A leucine in the target's last helix sits in the middle of this site, where several side chains of the starting binder converge on it. The target is a Pseudomonas phage tail protein, or possibly one domain of it, and the binder is a helical miniprotein of 63 residues. All the structures and binding effects here are computed, and none has been measured.

Target sequence: MSDPIEQEIQAKGLTAPRITPSDIEATIVSERYFTAGEGATFHAGPIPDELHLLTFCVLVLRNGFTITGESACASPDNFDADIGRKIARQNALQKIWQLEGYLLRERLHNEPGVASAVALLRASAECCDTNAAARADSDQAGQDLANAASYRLAASLLKA

Starting binder: LSDEFQALLSPKNPEAERYMVSTTRGAMQAGATLDDVIRGTDQIEDPDARATFIRLAREEYAR

The predicted pose of the binder on its target:
Amino acid sequence: MSDPIEQEIQAKGLTAPRITPSDIEATIVSERYFTAGEGATFHAGPIPDELHLLTFCVLVLRNGFTITGESACASPDNFDADIGRKIARQNALQKIWQLEGYLLRERLHNEPGVASAVALLRASAECCDTNAAARADSDQAGQDLANAASYRLAASLLKA
Amino acid sequence: LSDEFQALLSPKNPEAERYMVSTTRGAMQAGATLDDVIRGTDQIEDPDARATFIRLAREEYAR
């Protein structure tokens, strides 16, 4: 049986945009992993054992932005490289979720202006239709209908 | 976009650029930003028409 809250959302038409896990995964174009111990090999001297317990995930996003995630294992006995990479990735993904949430909020903040523009464009097209009907069989009526088409096309472009 | 609107913007329509300009001006007068218009051009199926629309839209907003 489907989720009753989701059914209520659909019935009320509350289908506002939201971010899905697949949206987040689609932003990633590169993944790299290493431990701090592996990174520290460029420094002279002994590498503290504790650095091998710190796993980094570095993601490159489609727009070129980079994100890191980290997993620190408190005990060597509990260290597992696969688990460390998985946790580091999850922590990096949480940072992407925060960024995408901010971007979505910014887009929604701007949408009332778009909705107003669409409404105005549709009203302008109706006005053109009325003017064309009042001037039937004139050059001006032809121009009114062309203007109506342009207003409706603009409204259609903005609605996406 | 409807098939009718795709045809208006088609390279086969000699009036296509006129509609691209008048559509952009309508959107601008209604308060839409250039980014709003460019984002909407993703609906244009013909890539040459889409590129032309984007170029003309940038020119109109720069006036």
């Amino acid at each position: 049986m489907s989720d009753p809250i989701e059914q209520e959302i659909q019935a009320k038409g509350l289908t506002a945009p939201r971010i899905t896990p697949s949206d987040i995964e689609a932003t990633i174009v590169s993944e790299r992993y290493f431990t701090a111990g592996e990174g520290a090999t460029f420094h002279a001297g002994p590498i503290p054992d504790e650095l091998h317990l710190l796993t980094f995930c570095v993601l490159v996003l489609r727009n070129g932005f980079t994100i890191t995630g980290e997993s620190a294992c408190a005990s060597p006995d509990n260290f597992d490289a696969d688990i460390g990479r998985k946790i580091a990735r999850q922590n990096a993904l949480q940072k992407i979720w925060q960024l995408e949430g901010y971007l979505l909020r910014e887009r929604l903040h701007n949408e009332p202006g778009v909705a107003s523009a669409v409404a105005l464009l549709r009203a302008s097209a109706e006005c053109c239709d009325t003017n064309a009907a009042a001037r039937a069989d004139s050059d001006q009526a032809g121009q009114d209908l062309a203007n109506a088409a342009s207003y409706r096309l603009a409204a259609s472009l903005l609605k996406a | 976009l409807s098939d009718e609107f795709q045809a208006l913007l088609s390279p086969k329509n000699p009036e296509a650029e006129r509609y691209m300009v008048s559509t952009t001006r309508g959107a601008m007068q209604a308060g839409a930003t250039l980014d709003d218009v460019i984002r909407g051009t993703d609906q244009i199926e013909d890539p040459d028409a889409r590129a032309t629309f984007i170029r003309l839209a940038r020119e109109e907003y720069a006036r």

That leucine is Leu153. The site runs along its helix from Ala146 to Leu157, continues into the tail at Leu158 to Ala160, and includes a second helical stretch bearing Val114, Ala117 and Leu121. Each trial alters the working design, meaning the best so far, and is compared with it. Replacements always refer to the binder.

The first trial is F53W, in helix 4, where the phenylalanine rests against the target's Leu157. The calculation strongly disfavors it, and no reliable binding pose emerges. The larger indole may not fit where a phenyl ring does.

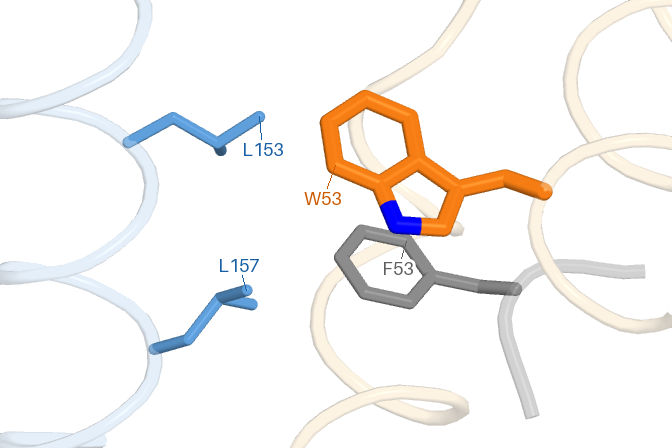
F53W beside target Leu153 and Leu157, with the old side chain gray, the new one orange and target residues blue. The close-ups each come from a single predicted structure, whose polar contacts are dashed; the description keeps to bonds found in a majority of the models.

Next comes A30D, at a helix 2 alanine nestled against the target's Ala117 and Leu121. The modelled interface deteriorates badly, leaving no trustworthy pose. A carboxylate here would probably lose its water without finding a polar partner.

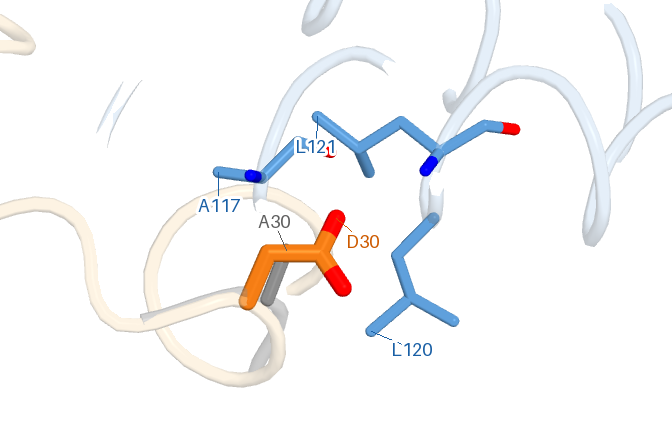
A30D, laid onto the earlier pose, with target Ala117, Leu120 and Leu121.

L1W replaces the N-terminal leucine, which lies against target Leu153, Ser156 and Leu157. This is heavily disfavored, and the complex cannot be modelled with confidence. Bulk is a possible cause.

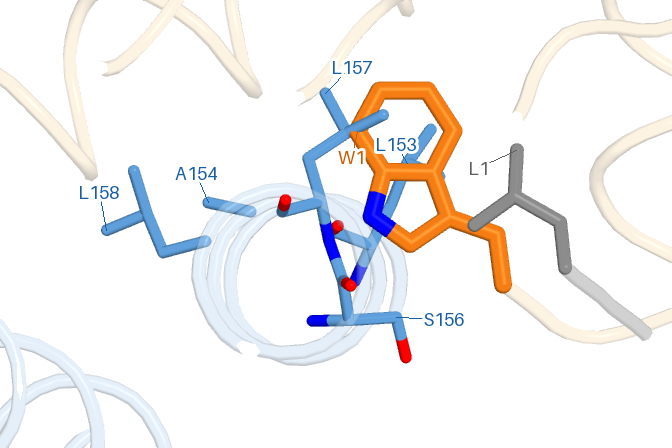
L1W, laid onto the earlier pose, with target Leu153, Ser156 and Leu157.

L1E puts an acid in place of that same leucine. The modelled interface deteriorates, though less severely. Glu1 hydrogen-bonds to target Ser156 and forms a salt bridge with Lys159, while nearby contacts shuffle and binder Leu9 leaves Leu153. Exposed polar pairs apparently do not repay the loss of the leucine's fit.

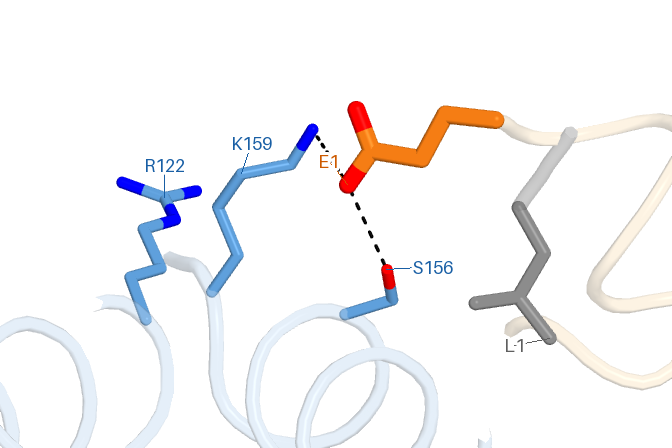
L1E, with the old binder laid onto the new pose, near target Ser156 and Lys159.

Y19F and S22L arrive together in helix 2. Tyr19 grazes target Ala146, Ala149 and Ser150, and Ser22 hydrogen-bonds to Ser150. The pair is disfavored by the calculation. Phe19 settles against Ala146, but Leu22 only brushes Asn147 and Ser150. The lost hydrogen bond is a plausible cost, though neither replacement is tested alone.

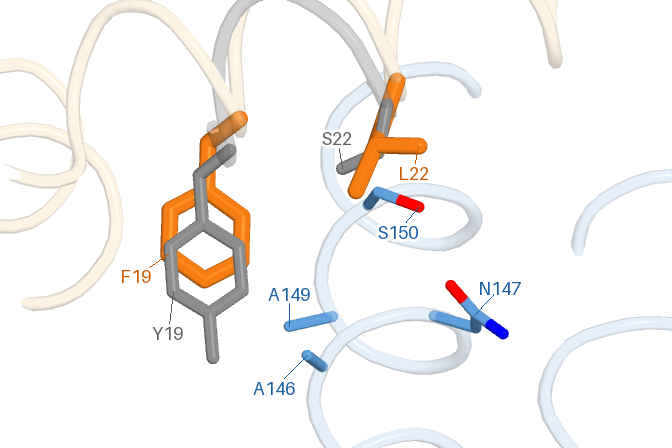
Y19F and S22L with target Ala146, Asn147, Ala149 and Ser150.

G26Y adds a side chain in helix 2, where glycine hardly reaches target Leu121 and Tyr151. The modelled interface improves, and this becomes the working design. Tyr26 lies against Asn147, Ser150 and Tyr151 and hydrogen-bonds to Asn147. The ring probably fills vacant space, and replacing glycine may also steady the helix.

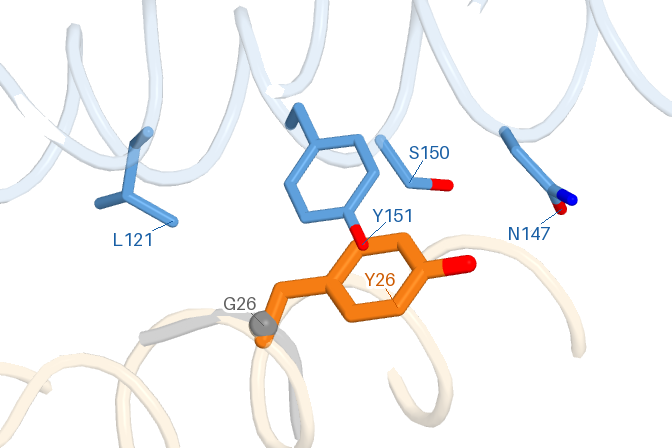
G26Y with target Leu121, Asn147, Ser150 and Tyr151.

The next trial combines F5L with D36Q. Phe5, in helix 1, contacts target Arg152, Leu153 and Ser156, while Asp36, in helix 3, skims Val114 and Leu158. The calculation favors the pair, and both are carried forward. Leu5 keeps the Leu153 contact, binder Leu8 and Tyr19 join it there, and Gln36 stays peripheral. A smaller residue may let its neighbors close in, or removing a charge near nonpolar surface may help, but the credit cannot be divided.

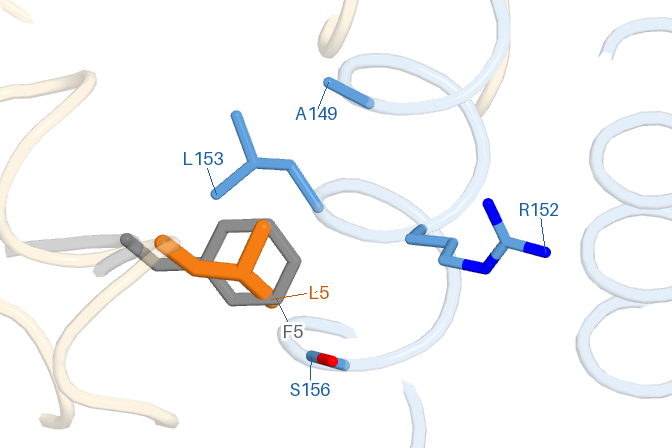
F5L with target Ala149, Arg152, Leu153 and Ser156.

Y26F removes the hydroxyl from the ring lying against target Asn147, Ser150 and Tyr151, and V37A trims a helix 3 valine that just reaches Leu158. Together they improve the modelled interface and enter the working design. Phe26 keeps the ring contacts without the hydrogen bond, suggesting that the bond is dispensable. Ala37 makes only light contact, but binder Gln36 now meets Val114 and forms a backbone-to-backbone hydrogen bond with Lys159, which binder Arg39 also touches. Gln43 loses its bond to the Leu157 backbone. Helix 3 may sit better against the tail, though either replacement could be responsible.

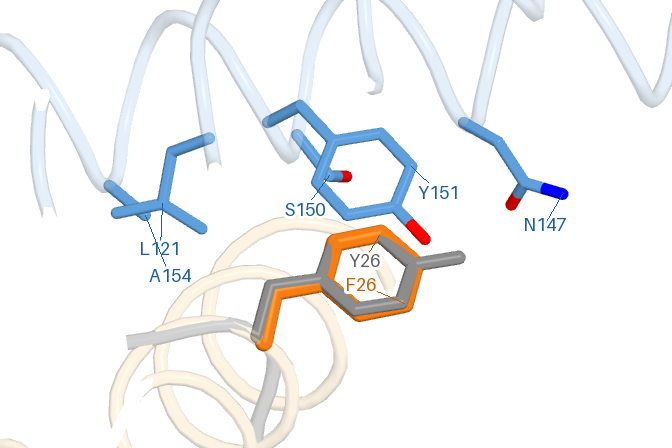
Y26F with target Asn147, Ser150, Tyr151 and Ala154.

L9W enlarges a helix 1 contact with target Leu153, while R18Q changes a helix 2 arginine at the fringe of Ala146. The modelled interface deteriorates sharply. Trp9 still meets Leu153, Gln18 has no lasting contact, and binder Gln36 and Arg39 lose some of their hold on the tail. Crowding by tryptophan is one possibility, but the cause is not isolated.

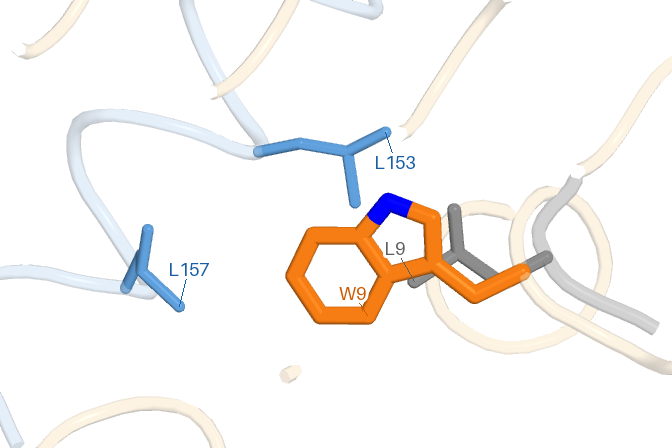
L9W with target Leu153 and Leu157.

F26I is paired with R39D. Phe26 covers target Asn147, Ser150 and Tyr151. Arg39, in helix 3, hydrogen-bonds to the backbone of Lys159 and Ala160, but also lies near the like-charged Arg107. The combination is strongly disfavored. Ile26 trades Asn147 for Leu121 and Ala154, binder Ala30 loses its contacts, and Asp39 scarcely reaches Lys159. Binder Asp42 gains a salt bridge to Lys159, yet losing the ring, the backbone bonds or both seems to matter more.

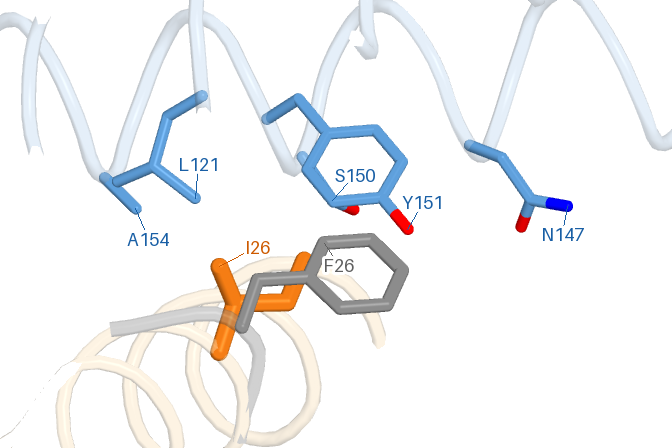
F26I with target Leu121, Asn147, Ser150, Tyr151 and Ala154.

Y19E replaces the tyrosine now resting on target Ala146. A large deterioration of the modelled interface follows. Glu19 hydrogen-bonds to Ser150 and touches Leu153, while binder Leu5 loses Arg152 and contacts with Lys159 fall away. A charge beside Leu153 is probably a poor exchange for the ring.

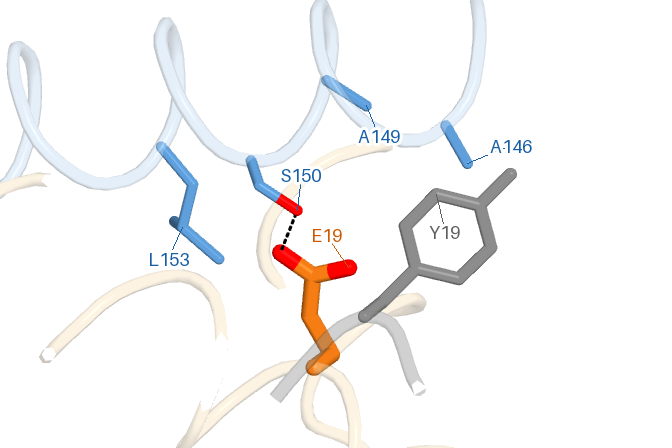
Y19E with target Ala146, Ala149, Ser150 and Leu153.

L5F restores phenylalanine where leucine contacts target Arg152 and Leu153, and F26R replaces the ring beside Asn147, Ser150 and Tyr151. The calculation disfavors this by a wide margin. Phe5 keeps the same partners and Arg26 hydrogen-bonds to Asn147 and Tyr151, but the grip on the tail loosens. A flexible, charged chain may substitute poorly for the ring, although L5F could share the blame.

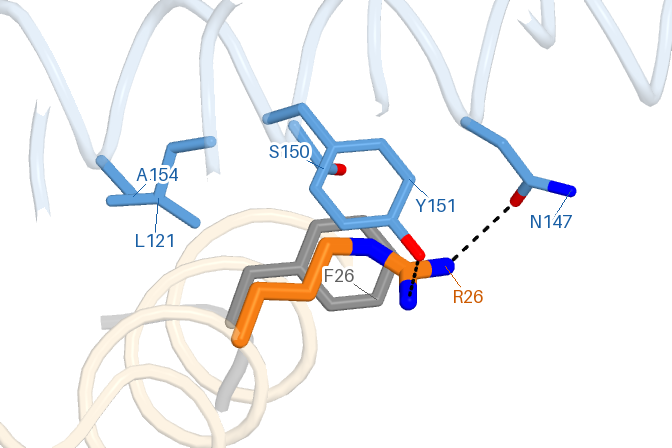
F26R with target Leu121, Asn147, Ser150 and Tyr151.

L9I reshapes the leucine touching target Leu153, and A27Y enlarges a helix 2 alanine lying just within reach of Leu121 and Ala154. The modelled interface deteriorates. Ile9 retains Leu153 and Tyr27 meets Ala154 and Leu158. Binder Thr23 and Gln43 gain hydrogen bonds to the target backbone, while Gln36 and Gly40 lose theirs to Lys159 and Leu157. The tyrosine might be nudging the tail aside, but its effect cannot be separated from that of L9I.

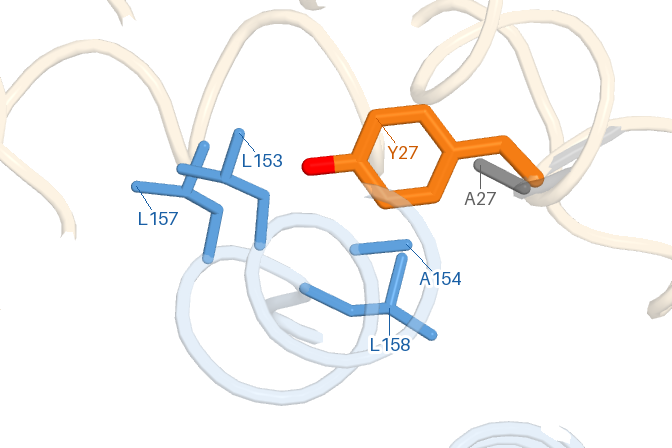
A27Y with target Leu153, Ala154, Leu157 and Leu158.

A27W puts a larger ring at that lightly contacting alanine, while F53V shrinks the phenylalanine against target Leu157. The pair is heavily disfavored and yields no dependable pose. Crowding at position 27, a cavity at 53, or both could account for it.

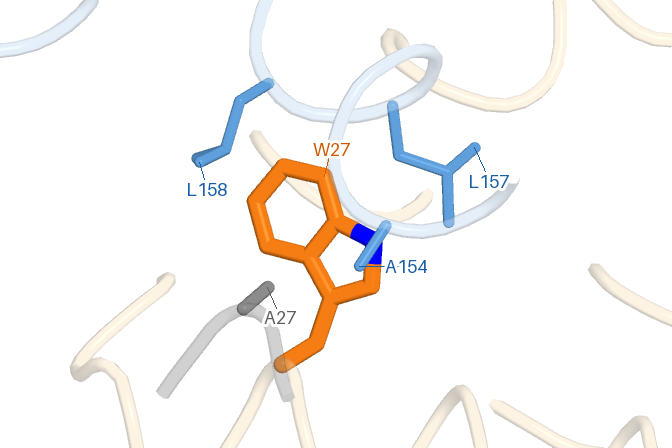
A27W with target Ala154, Leu157 and Leu158.

T23D changes the helix 2 threonine seated against target Leu153 and Ala154. The modelled interface deteriorates drastically, with no convincing pose left. Burying a charge against these nonpolar side chains is the likely problem.

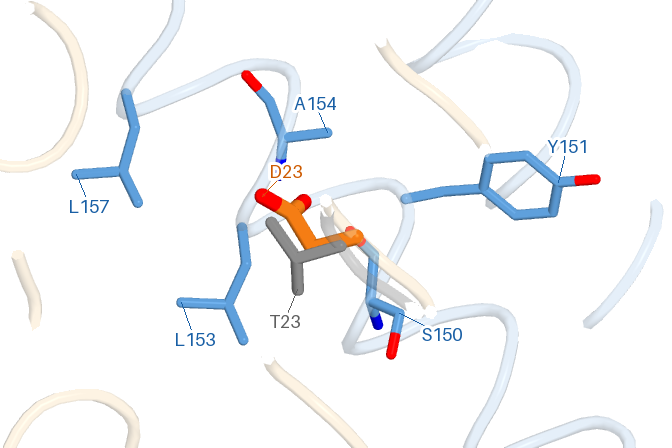
T23D, laid onto the earlier pose, with target Ser150, Leu153, Ala154 and Leu157.

T23A shortens the same threonine. The modelled interface is essentially unchanged, so the working design keeps Thr23. Ala23 preserves the contacts with Leu153 and Ala154, and binder Tyr19 picks up Ala149. The position seems to need a small, uncharged residue, with the hydroxyl optional.

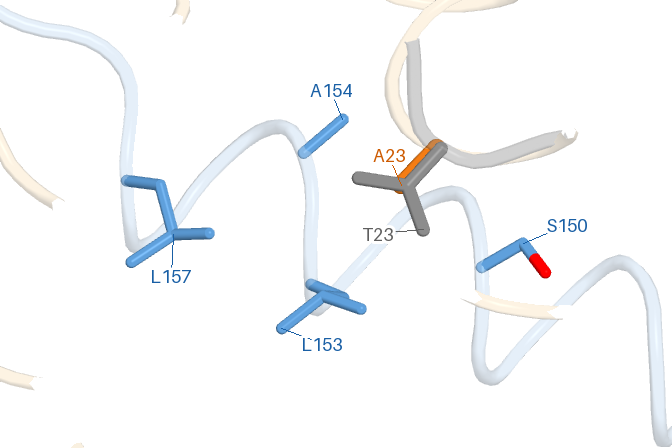
T23A with target Ser150, Leu153, Ala154 and Leu157.

L1Y returns to the N-terminal leucine, which now only skims target Leu153, Ser156 and Leu157. It is strongly disfavored by the calculation. Tyr1 finds no stable contact, binder Leu5 loses Arg152, and Gln36 and Arg39 give up interactions with Lys159. The contacts do not readily explain so large an effect from so marginal a residue.

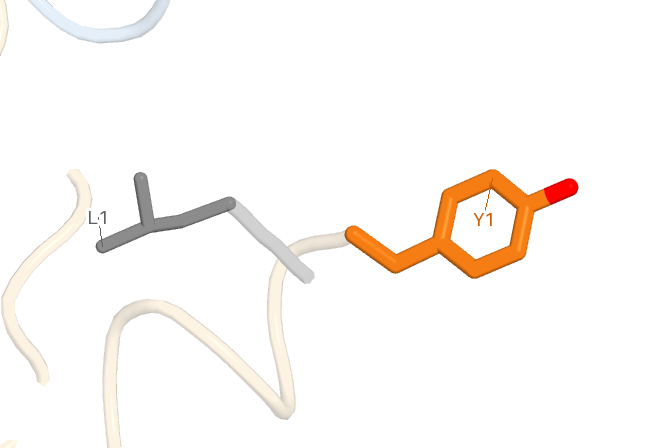
L1Y, with the old binder laid onto the new pose and no target residue close enough to be drawn.

The best design overall carries F5L, G26F (by way of tyrosine), D36Q and V37A. Its modelled interface is greatly improved over the start and is predicted with confidence.

Final binder: LSDELQALLSPKNPEAERYMVSTTRFAMQAGATLDQAIRGTDQIEDPDARATFIRLAREEYAR

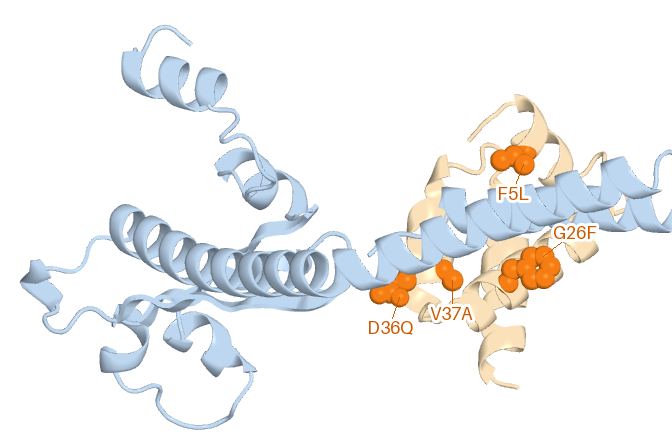
The whole final complex, with the target pale blue, the binder pale orange and side chains that differ from the start as orange spheres.

For this target, the predictions favor nonpolar cover along the last helix: leucines at binder positions 5 and 9 around Leu153, a small neutral residue at 23 against Leu153 and Ala154, and Phe53 on Leu157. The clearest single gain is an aromatic ring at 26, against Asn147, Ser150 and Tyr151. Beside it, the favored design keeps Tyr19 on Ala146, Ser22 bonded to Ser150, Ala30 against Ala117 and Leu121, and Ala32 on Leu158. Helix 3 holds the target's end through hydrogen bonds from Gln36, Arg39, Gly40 and Gln43 to its backbone, with a small alanine alongside at 37.

The predictions argue against acids at 19, 23 and 30, tryptophan at 53, and swapping Leu1 for an aromatic or acidic residue. Large rings at 9 and 27 and nonaromatic residues at 26 also look unpromising, though they appear only in paired replacements. Throughout, a new hydrogen bond or salt bridge is not enough to improve predicted binding when it comes at the expense of a well-fitted nonpolar contact.